Client: What is the target, and where does the binder sit?

Consultant: It is a DUF7674 domain-containing protein from Sphingobacterium, possibly just one domain of it. The site is mostly helical, mixing aromatic and aliphatic side chains with charged ones. Every structure and binding verdict here is a prediction from a modelled interface, not a measurement.

Client: Here is the target: MKIIHKSDLLPLISAEIPEVSEEVNRLSSRENIAGAIQIVVTFMKDMLQHHNLPRVRWSMMFMGWLYGRSDAAVKEIIENLFVRSFNGMKRICNPQEWQSVETKIPYSLRSVYIRQLSSL

And the starting binder, a 118-residue nanobody: QVQLVETGGGLVQPGGSLKLSCAASGSISDFIRVGWYRQAPGKQRELVATMLDEGMSLSEDSVKGRFTISRDNAKNTVYLQMNSLKPEDTAVYYCNAWDTDKKSGNYWGQGTQVTVSS

A model of the two together, with the target as the first chain:
């Protein structure tokens, strides 16, 4: 299985979420994973505020796929920035919207989310 | 090096169908991410459909239900079935693939023109 490293992440995000590609390309380092993930989180929150659930679900499935193929360093950043943002996303949604998004959270990310909630 | 070649474009009337093909000329034993993009004159390139894993495919809302991405791993070929075509689907269509056998394997085809006009 191909492992996605820090240097691969920004190009993959730009290809899969073209709406953020200019903002991602303006990051000063291709290894600024934290910046790139925050841009994705901000994009998804903006899509939720505009009720664009298909774009949110697509982005969620992509991030789960990315997480599953990333090395340990990238995985840790996704866990601590992307998965940690789920409560913020939930607060933007009405219950029906959140149910629609939650059902598309890939198992790998859902497992992390549950662990984070349990270890408060 | 992997090269991607799109075929299947052409002129079609509204309501018609086309099936685009994207053949890899190199050795790709496994597509882990494939996508179709399009670019109309004077507009930015947009993602039309993507497939991350077998059975995990998504289409943009404007083409949902009309366009279907698929792949044939034995032939190293990706397809875009386009039904109920509309004039606004007129664009150059590009395929993109992430190569699991190469460390920097983000590849693009040269594109194929699709024109929907009465």
């Amino acid at each position: 299985m191909k492992i996605i490293h820090k240097s691969d992440l920004l190009p993959l995000i730009s290809a899969e979420i073209p709406e953020v590609s200019e903002e991602v390309n303006r990051l000063s380092s291709r290894e600024n994973i934290a910046g790139a993930i925050q841009i994705v989180v901000t994009f998804m929150k903006d899509m939720l505020q505009h009720h664009n659930l298909p774009r949110v679900r697509w982005s969620m499935m992509f991030m789960g796929w990315l997480y599953g193929r990333s090395d340990a360093a990238v995985k840790e950043i996704i866990e601590n920035l992307f998965v940690r943002s789920f409560n913020g996303m939930k607060r933007i949604c009405n219950p029906q919207e959140w149910q629609s998004v939650e059902t598309k959270i890939p198992y790998s990310l859902r497992s992390v989310y549950i662990r984070q909630l349990s270890s408060l | 090096q992997v090269q991607l070649v799109e075929t299947g474009g052409g002129l079609v009337q509204p309501g018609g169908s086309l099936k685009l093909s994207c053949a890899a000329s190199g050795s790709i034993s496994d597509f882990i991410r494939v996508g179709w993009y399009r670019q109309a004159p004077g507009k930015q390139r947009e993602l039309v459909a993507t497939m991350l894993d077998e059975g995990m495919s998504l289409s943009e809302d404007s083409v949902k239900g009309r366009f279907t991405i698929s792949r044939d791993n034995a032939k190293n070929t990706v397809y875009l079935q386009m039904n109920s075509l509309k004039p606004e689907d007129t664009a150059v269509y590009y395929c993109n693939a992430w190569d699991t056998d190469k460390k920097s394997g983000n590849y693009w085809g040269q594109g194929t023109q699709v024109t929907v006009s009465s």

Consultant: Numbering runs sequentially along each chain, without an antibody scheme. Each candidate is compared with the working design, meaning the best so far.

Client: Binder Asp53, in CDR2, forms a salt bridge with target Arg69. Would Asp53Trp make the binder better?

Consultant: Probably not; it looks far worse, so Asp53 stays. The candidate has no reliable modelled placement, leaving no contacts to interpret. The bulky indole may simply be hard to accommodate here.

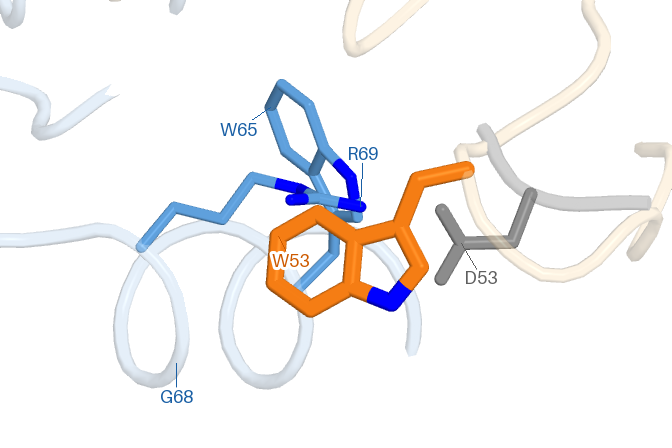
Asp53Trp laid onto the earlier pose, with the old side chain gray, the new one orange, and target Trp65, Gly68 and Arg69 blue. Each close-up shows one of several predicted models, with close polar atoms joined by dashes; the text counts only contacts that most of the models share.

Client: Binder Ile32, in CDR1, rests against target Lys2 and Trp65. With Ile32Phe, would you expect a stronger or weaker binder?

Consultant: Much weaker, by prediction, and it is dropped. Its position on the target becomes uncertain. My guess is that a rigid ring fits poorly in a space that suits a smaller, branched side chain.

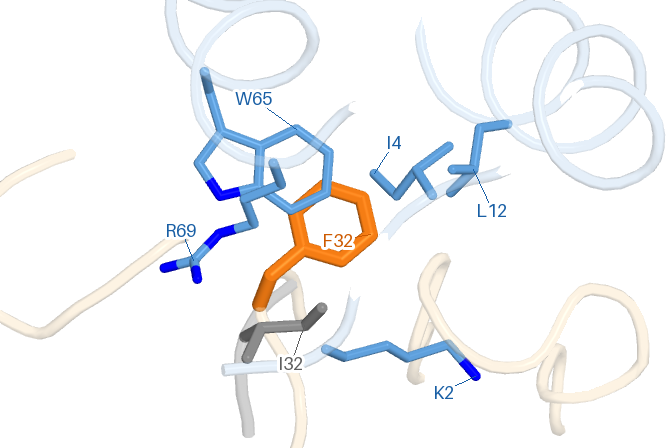
Ile32Phe laid onto the earlier pose, with target Lys2, Ile4, Leu12, Trp65 and Arg69.

Client: Binder Trp98, in CDR3, touches target Asp8 and Leu12. My colleague thinks Trp98Leu binds more poorly than the working design. Is that true?

Consultant: No, it is predicted to bind far more strongly, and it becomes the working design. Leu98 lies against target Pro11 and Leu12. Elsewhere, binder Ile32 reaches target Leu12, binder Asp61 forms a salt bridge with target Arg57, and binder Thr100 hydrogen-bonds to target Asp8. The smaller side chain probably suits this nonpolar patch and lets the surrounding interface settle.

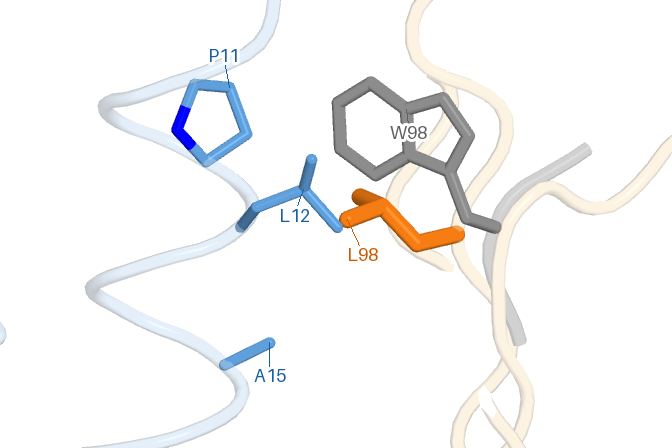
Trp98Leu with target Pro11, Leu12 and Ala15, the old binder laid onto the new pose.

Client: Binder Arg33, in CDR1, touches target Ala15 and pairs with the charge of Glu16. Does Arg33Leu enhance binding?

Consultant: No, predicted binding is greatly diminished, so Arg33 remains. No trustworthy arrangement of the complex emerges. Leucine cannot form the salt bridge, which plausibly accounts for the loss.

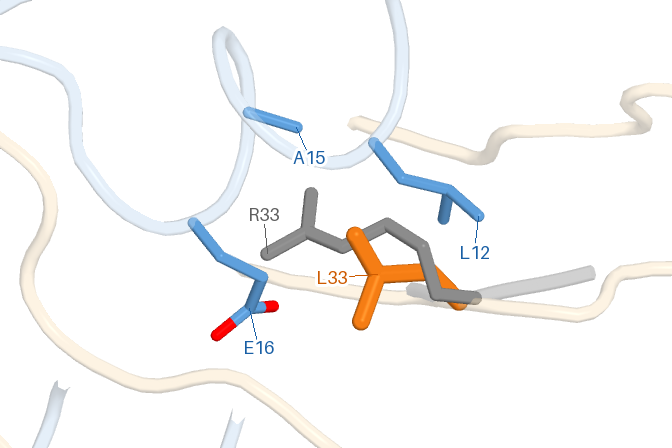
Arg33Leu beside target Leu12, Ala15 and Glu16.

Client: Binder Leu52, in CDR2, contacts target Glu16 and Trp65. How would you categorise Leu52Lys?

Consultant: Affinity-reducing in the prediction, and it is not kept. Lys52 makes a salt bridge with target Glu16 and still touches Trp65. However, binder Asp53 loses a hydrogen bond to target Trp65, and binder Thr100 loses contact with target Pro11. The new ion pair may not repay the cost of stripping water from a charge beside an aromatic surface.

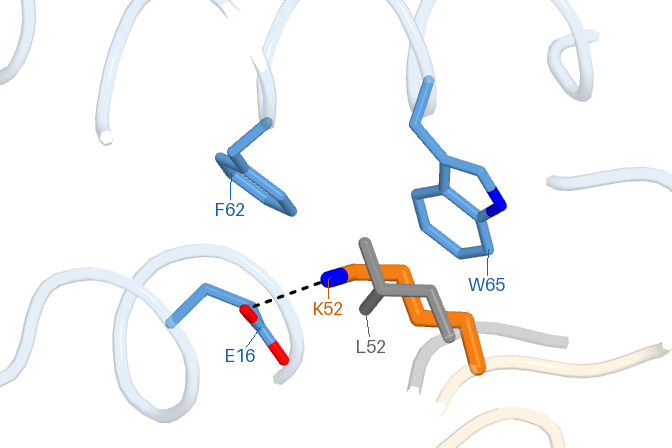
Leu52Lys beside target Glu16, Phe62 and Trp65.

Client: Binder Thr50, also in CDR2, hydrogen-bonds to target Glu16 and lies against it and Trp58. Would Thr50Asp improve things?

Consultant: Probably not; it looks about unchanged, and Thr50 stays. Asp50 puts a negative charge near target Glu16, and the salt bridge from binder Asp61 to target Arg57 disappears. Meanwhile, binder Arg33 gains contact with target Leu12 and a hydrogen bond to the Ala15 backbone. These may compensate, but the contacts do not clearly explain the tolerance.

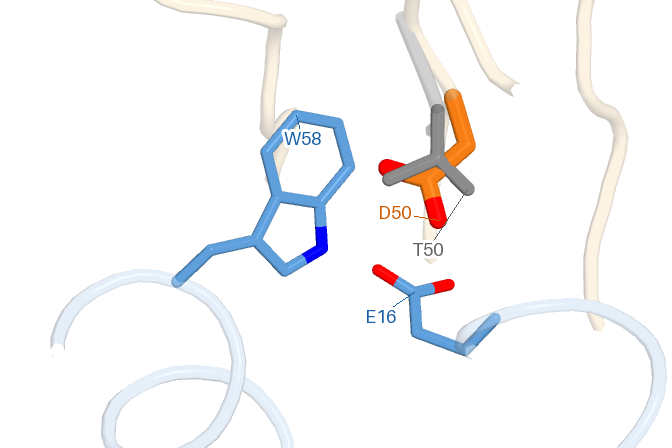
Thr50Asp beside target Glu16 and Trp58.

Client: Back to binder Leu52, against target Glu16 and Trp65. Would Leu52Tyr give a stronger or weaker binder?

Consultant: Stronger, as modelled, and this is the new working design. Tyr52 keeps both contacts, reaches target Phe62 and hydrogen-bonds to Glu16. Tyrosine seems suited to this mixed surface, offering a ring to the aromatics and an uncharged hydroxyl to the carboxylate. Other contacts shift too: binder Asp30 gains a backbone hydrogen bond with target Lys2, while binder Thr100 loses its bond to target Asp8.

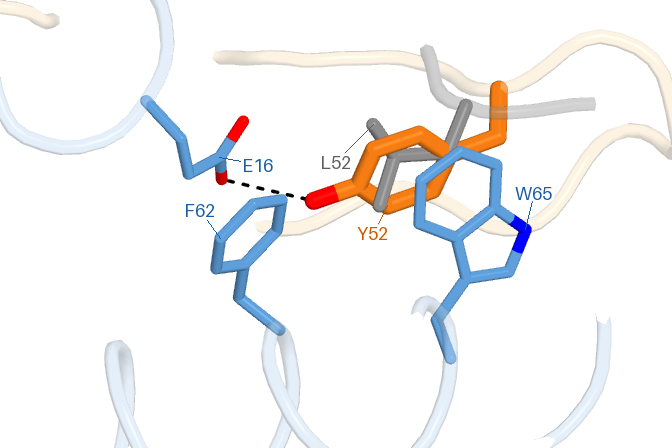
Leu52Tyr beside target Glu16, Phe62 and Trp65.

Client: Binder Arg33 now touches target Leu12, Ala15 and Glu16, with a hydrogen bond to the Ala15 backbone and its salt bridge to Glu16. Does Arg33Leu bind more poorly in this setting, as my colleague suspects?

Consultant: Yes, far more poorly according to the prediction, so Arg33 is retained. Again the binder cannot be placed with confidence. Apparently the hydrogen bond from binder Tyr52 to target Glu16 cannot stand in for arginine.

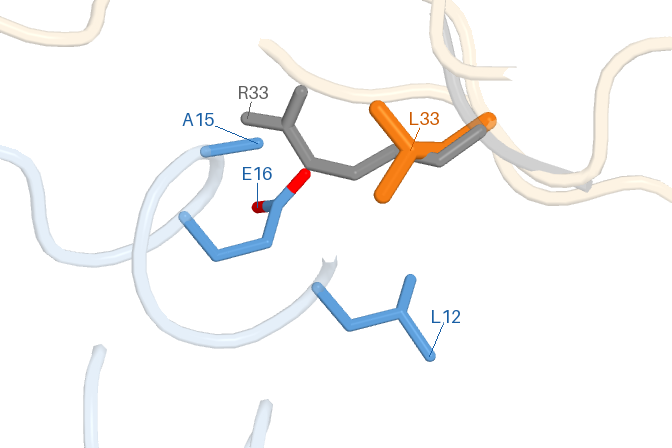
Arg33Leu with target Leu12, Ala15 and Glu16.

Client: Binder Glu54, in CDR2, leans on target Trp65, hydrogen-bonds to it and forms a salt bridge with Arg69. Is binding enhanced by Glu54Asp?

Consultant: Yes, predicted binding is enhanced, and the replacement joins the working design. Asp54 keeps the hydrogen bond and salt bridge, though it no longer leans on the tryptophan. Binder Asp30 and Arg33 lose their recently gained hydrogen bonds, so the contacts alone do not explain the improvement. Perhaps the shorter side chain gives up less freedom to make the same polar links.

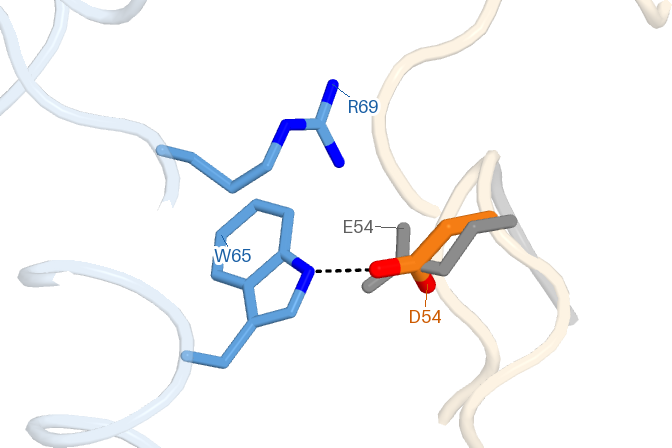
Glu54Asp beside target Trp65 and Arg69.

Client: Binder Tyr52 now sits against target Glu16 and Trp65, still hydrogen-bonded to Glu16. Which category fits Tyr52Ile?

Consultant: Strongly affinity-reducing, as computed, so Tyr52 stays. Ile52 touches target Glu16, Phe62 and Trp65, but its side chain cannot hydrogen-bond, and binder Asp54 loses its bond to target Trp65. Nonpolar contact alone seems a poor substitute for what tyrosine provides.

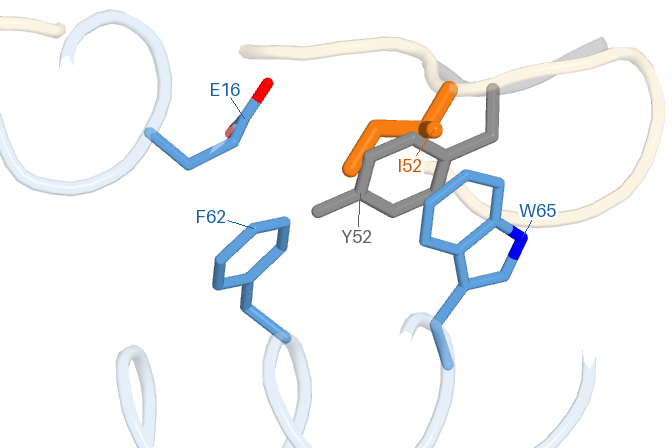
Tyr52Ile beside target Glu16, Phe62 and Trp65.

Client: Binder Thr100, in CDR3, touches target Asp8. Would Thr100Tyr make a better binder?

Consultant: Probably not; it looks far worse and is set aside. Tyr100 spreads across target Lys2, Ile4, Asp8 and Leu12, hydrogen-bonding to Asp8. But the pose shifts: binder Ile32 leaves target Lys2 and Ile4, and binder Arg33 leaves target Ala15. The large ring likely wins its contacts by displacing CDR1.

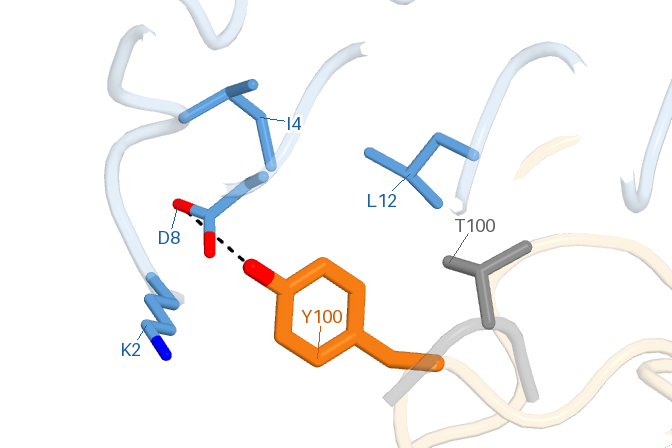
Thr100Tyr with target Lys2, Ile4, Asp8 and Leu12, the old binder laid onto the new pose.

Client: Take binder Tyr52 again, with its hydrogen bond to target Glu16 and contact with Trp65. Is Tyr52Asp stronger or weaker?

Consultant: It is expected to be much weaker, and the working design stands. There is no dependable pose to inspect. Aspartate removes the ring and would presumably bring a repelling charge near target Glu16.

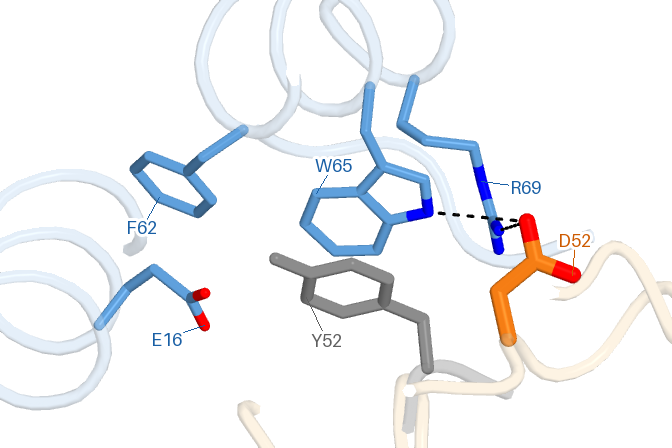
Tyr52Asp with target Glu16, Phe62, Trp65 and Arg69.

Client: Binder Asp54 hydrogen-bonds to target Trp65 and pairs with Arg69. My colleague expects Asp54Asn to bind more poorly. Do you agree?

Consultant: Yes, the prediction sides with your colleague, and Asp54 is kept. Asn54 only grazes those two residues. Binder Thr50 also loses its hold on target Glu16, and binder Asp61 its salt bridge to target Arg57. Since asparagine is about the size of aspartate, the missing charge is the likely cause.

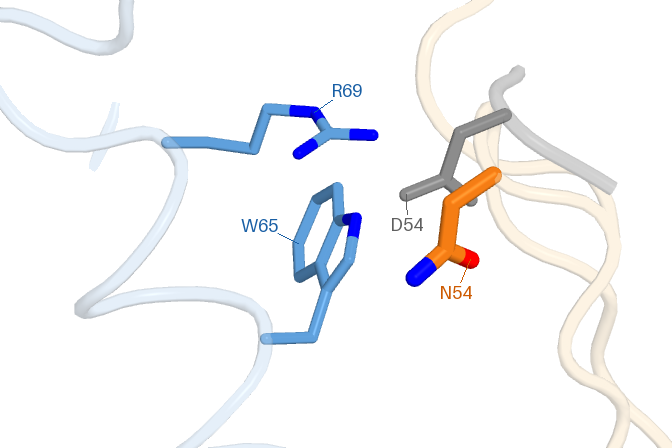
Asp54Asn beside target Trp65 and Arg69.

Client: Tyr52Leu restores the original binder residue where tyrosine meets target Glu16 and Trp65. Does that enhance binding?

Consultant: No, modelled binding falls sharply, so tyrosine remains. Leu52 keeps only the contact with target Trp65, while binder Asp54 loses its links to both target Trp65 and Arg69. This suggests that tyrosine helps position its CDR2 neighbour as well as making its own hydrogen bond.

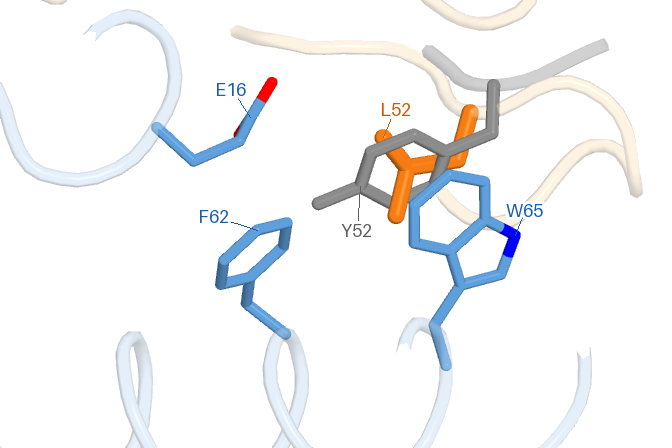
Tyr52Leu beside target Glu16, Phe62 and Trp65.

Client: Binder Arg33 currently contacts target Ala15 and forms the salt bridge with Glu16. How would you classify Arg33Ile?

Consultant: Predicted to be affinity-reducing by a wide margin, and it is discarded. Ile33 touches target Leu12, Glu16 and Trp65, but the salt bridge is gone. Binder Asp54 also loses its hydrogen bond to target Trp65, and binder Leu98 its contact with target Pro11. As with leucine, a hydrophobic side chain appears unable to replace the positive charge.

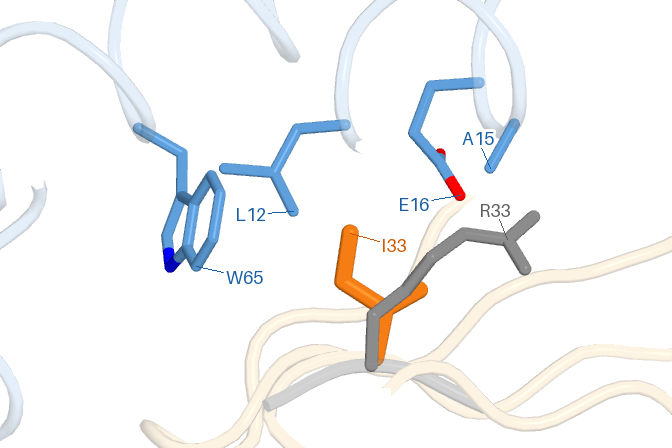
Arg33Ile with target Leu12, Ala15, Glu16 and Trp65.

Client: Binder Asp101, in CDR3, has a salt bridge to target Lys2. Would Asp101Glu make the binder better?

Consultant: Probably not; it looks much the same, so Asp101 stays. Glu101 preserves the salt bridge and also lies against the lysine. The extra length seems to add little once the charges are paired.

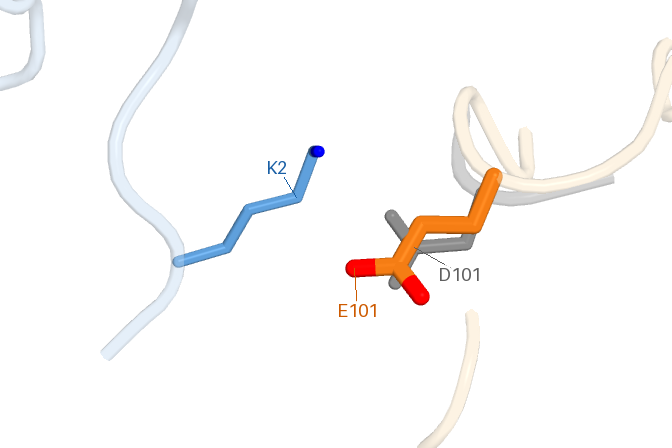
Asp101Glu beside target Lys2.

Client: Binder Asp53 still pairs with target Arg69. Would you call Asp53Ile stronger or weaker?

Consultant: Neither; predicted binding is comparable, and the working design is unchanged. Ile53 hardly reaches target Arg69, while binder Arg33 gains contact with target Leu12 and a hydrogen bond to the Ala15 backbone. This salt bridge may be dispensable because binder Asp54 also pairs with that arginine. That points to bulk as the likelier problem with tryptophan here.

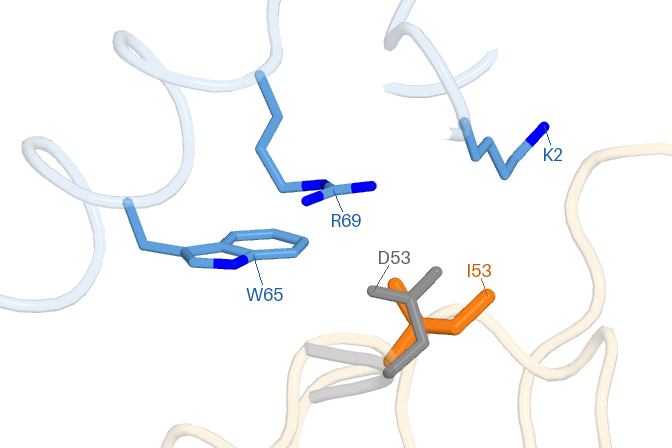
Asp53Ile with target Lys2, Trp65 and Arg69.

Client: Which design comes out best overall?

Consultant: The one carrying Trp98Leu + Leu52Tyr + Glu54Asp. It is predicted to bind far better than the start, and its interface is modelled with confidence.

Its sequence is: QVQLVETGGGLVQPGGSLKLSCAASGSISDFIRVGWYRQAPGKQRELVATMYDDGMSLSEDSVKGRFTISRDNAKNTVYLQMNSLKPEDTAVYYCNALDTDKKSGNYWGQGTQVTVSS

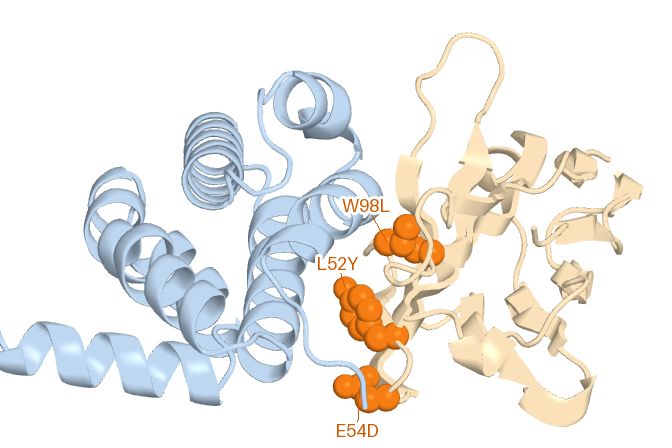
The whole final complex, with the target pale blue, the binder pale orange, and the side chains that differ from the start as orange spheres.

Client: So what does this target want from a binder?

Consultant: The predictions favor two partners for target Glu16: binder Arg33 for a salt bridge, and binder Tyr52 for a hydrogen bond, with its ring against target Trp65. They favor an acid at binder position 54, preferably the shorter aspartate, facing target Trp65 and Arg69. At binder position 98 they prefer leucine to tryptophan against target Pro11 and Leu12, the largest single gain.

Binder Tyr37, Leu47, Leu58 and Asp61 also contact the target, though no replacement tests their importance. There is some latitude elsewhere in the binder, since aspartate at 50, isoleucine at 53 and glutamate at 101 each change little.

The predictions disfavor large aromatics at binder positions 32, 53 and 100, aliphatic residues at 33, aliphatic or charged substitutes for Tyr52, and removing the charge at 54. Above all, they favor side chains that fit while leaving their neighbours' contacts with the target in good order.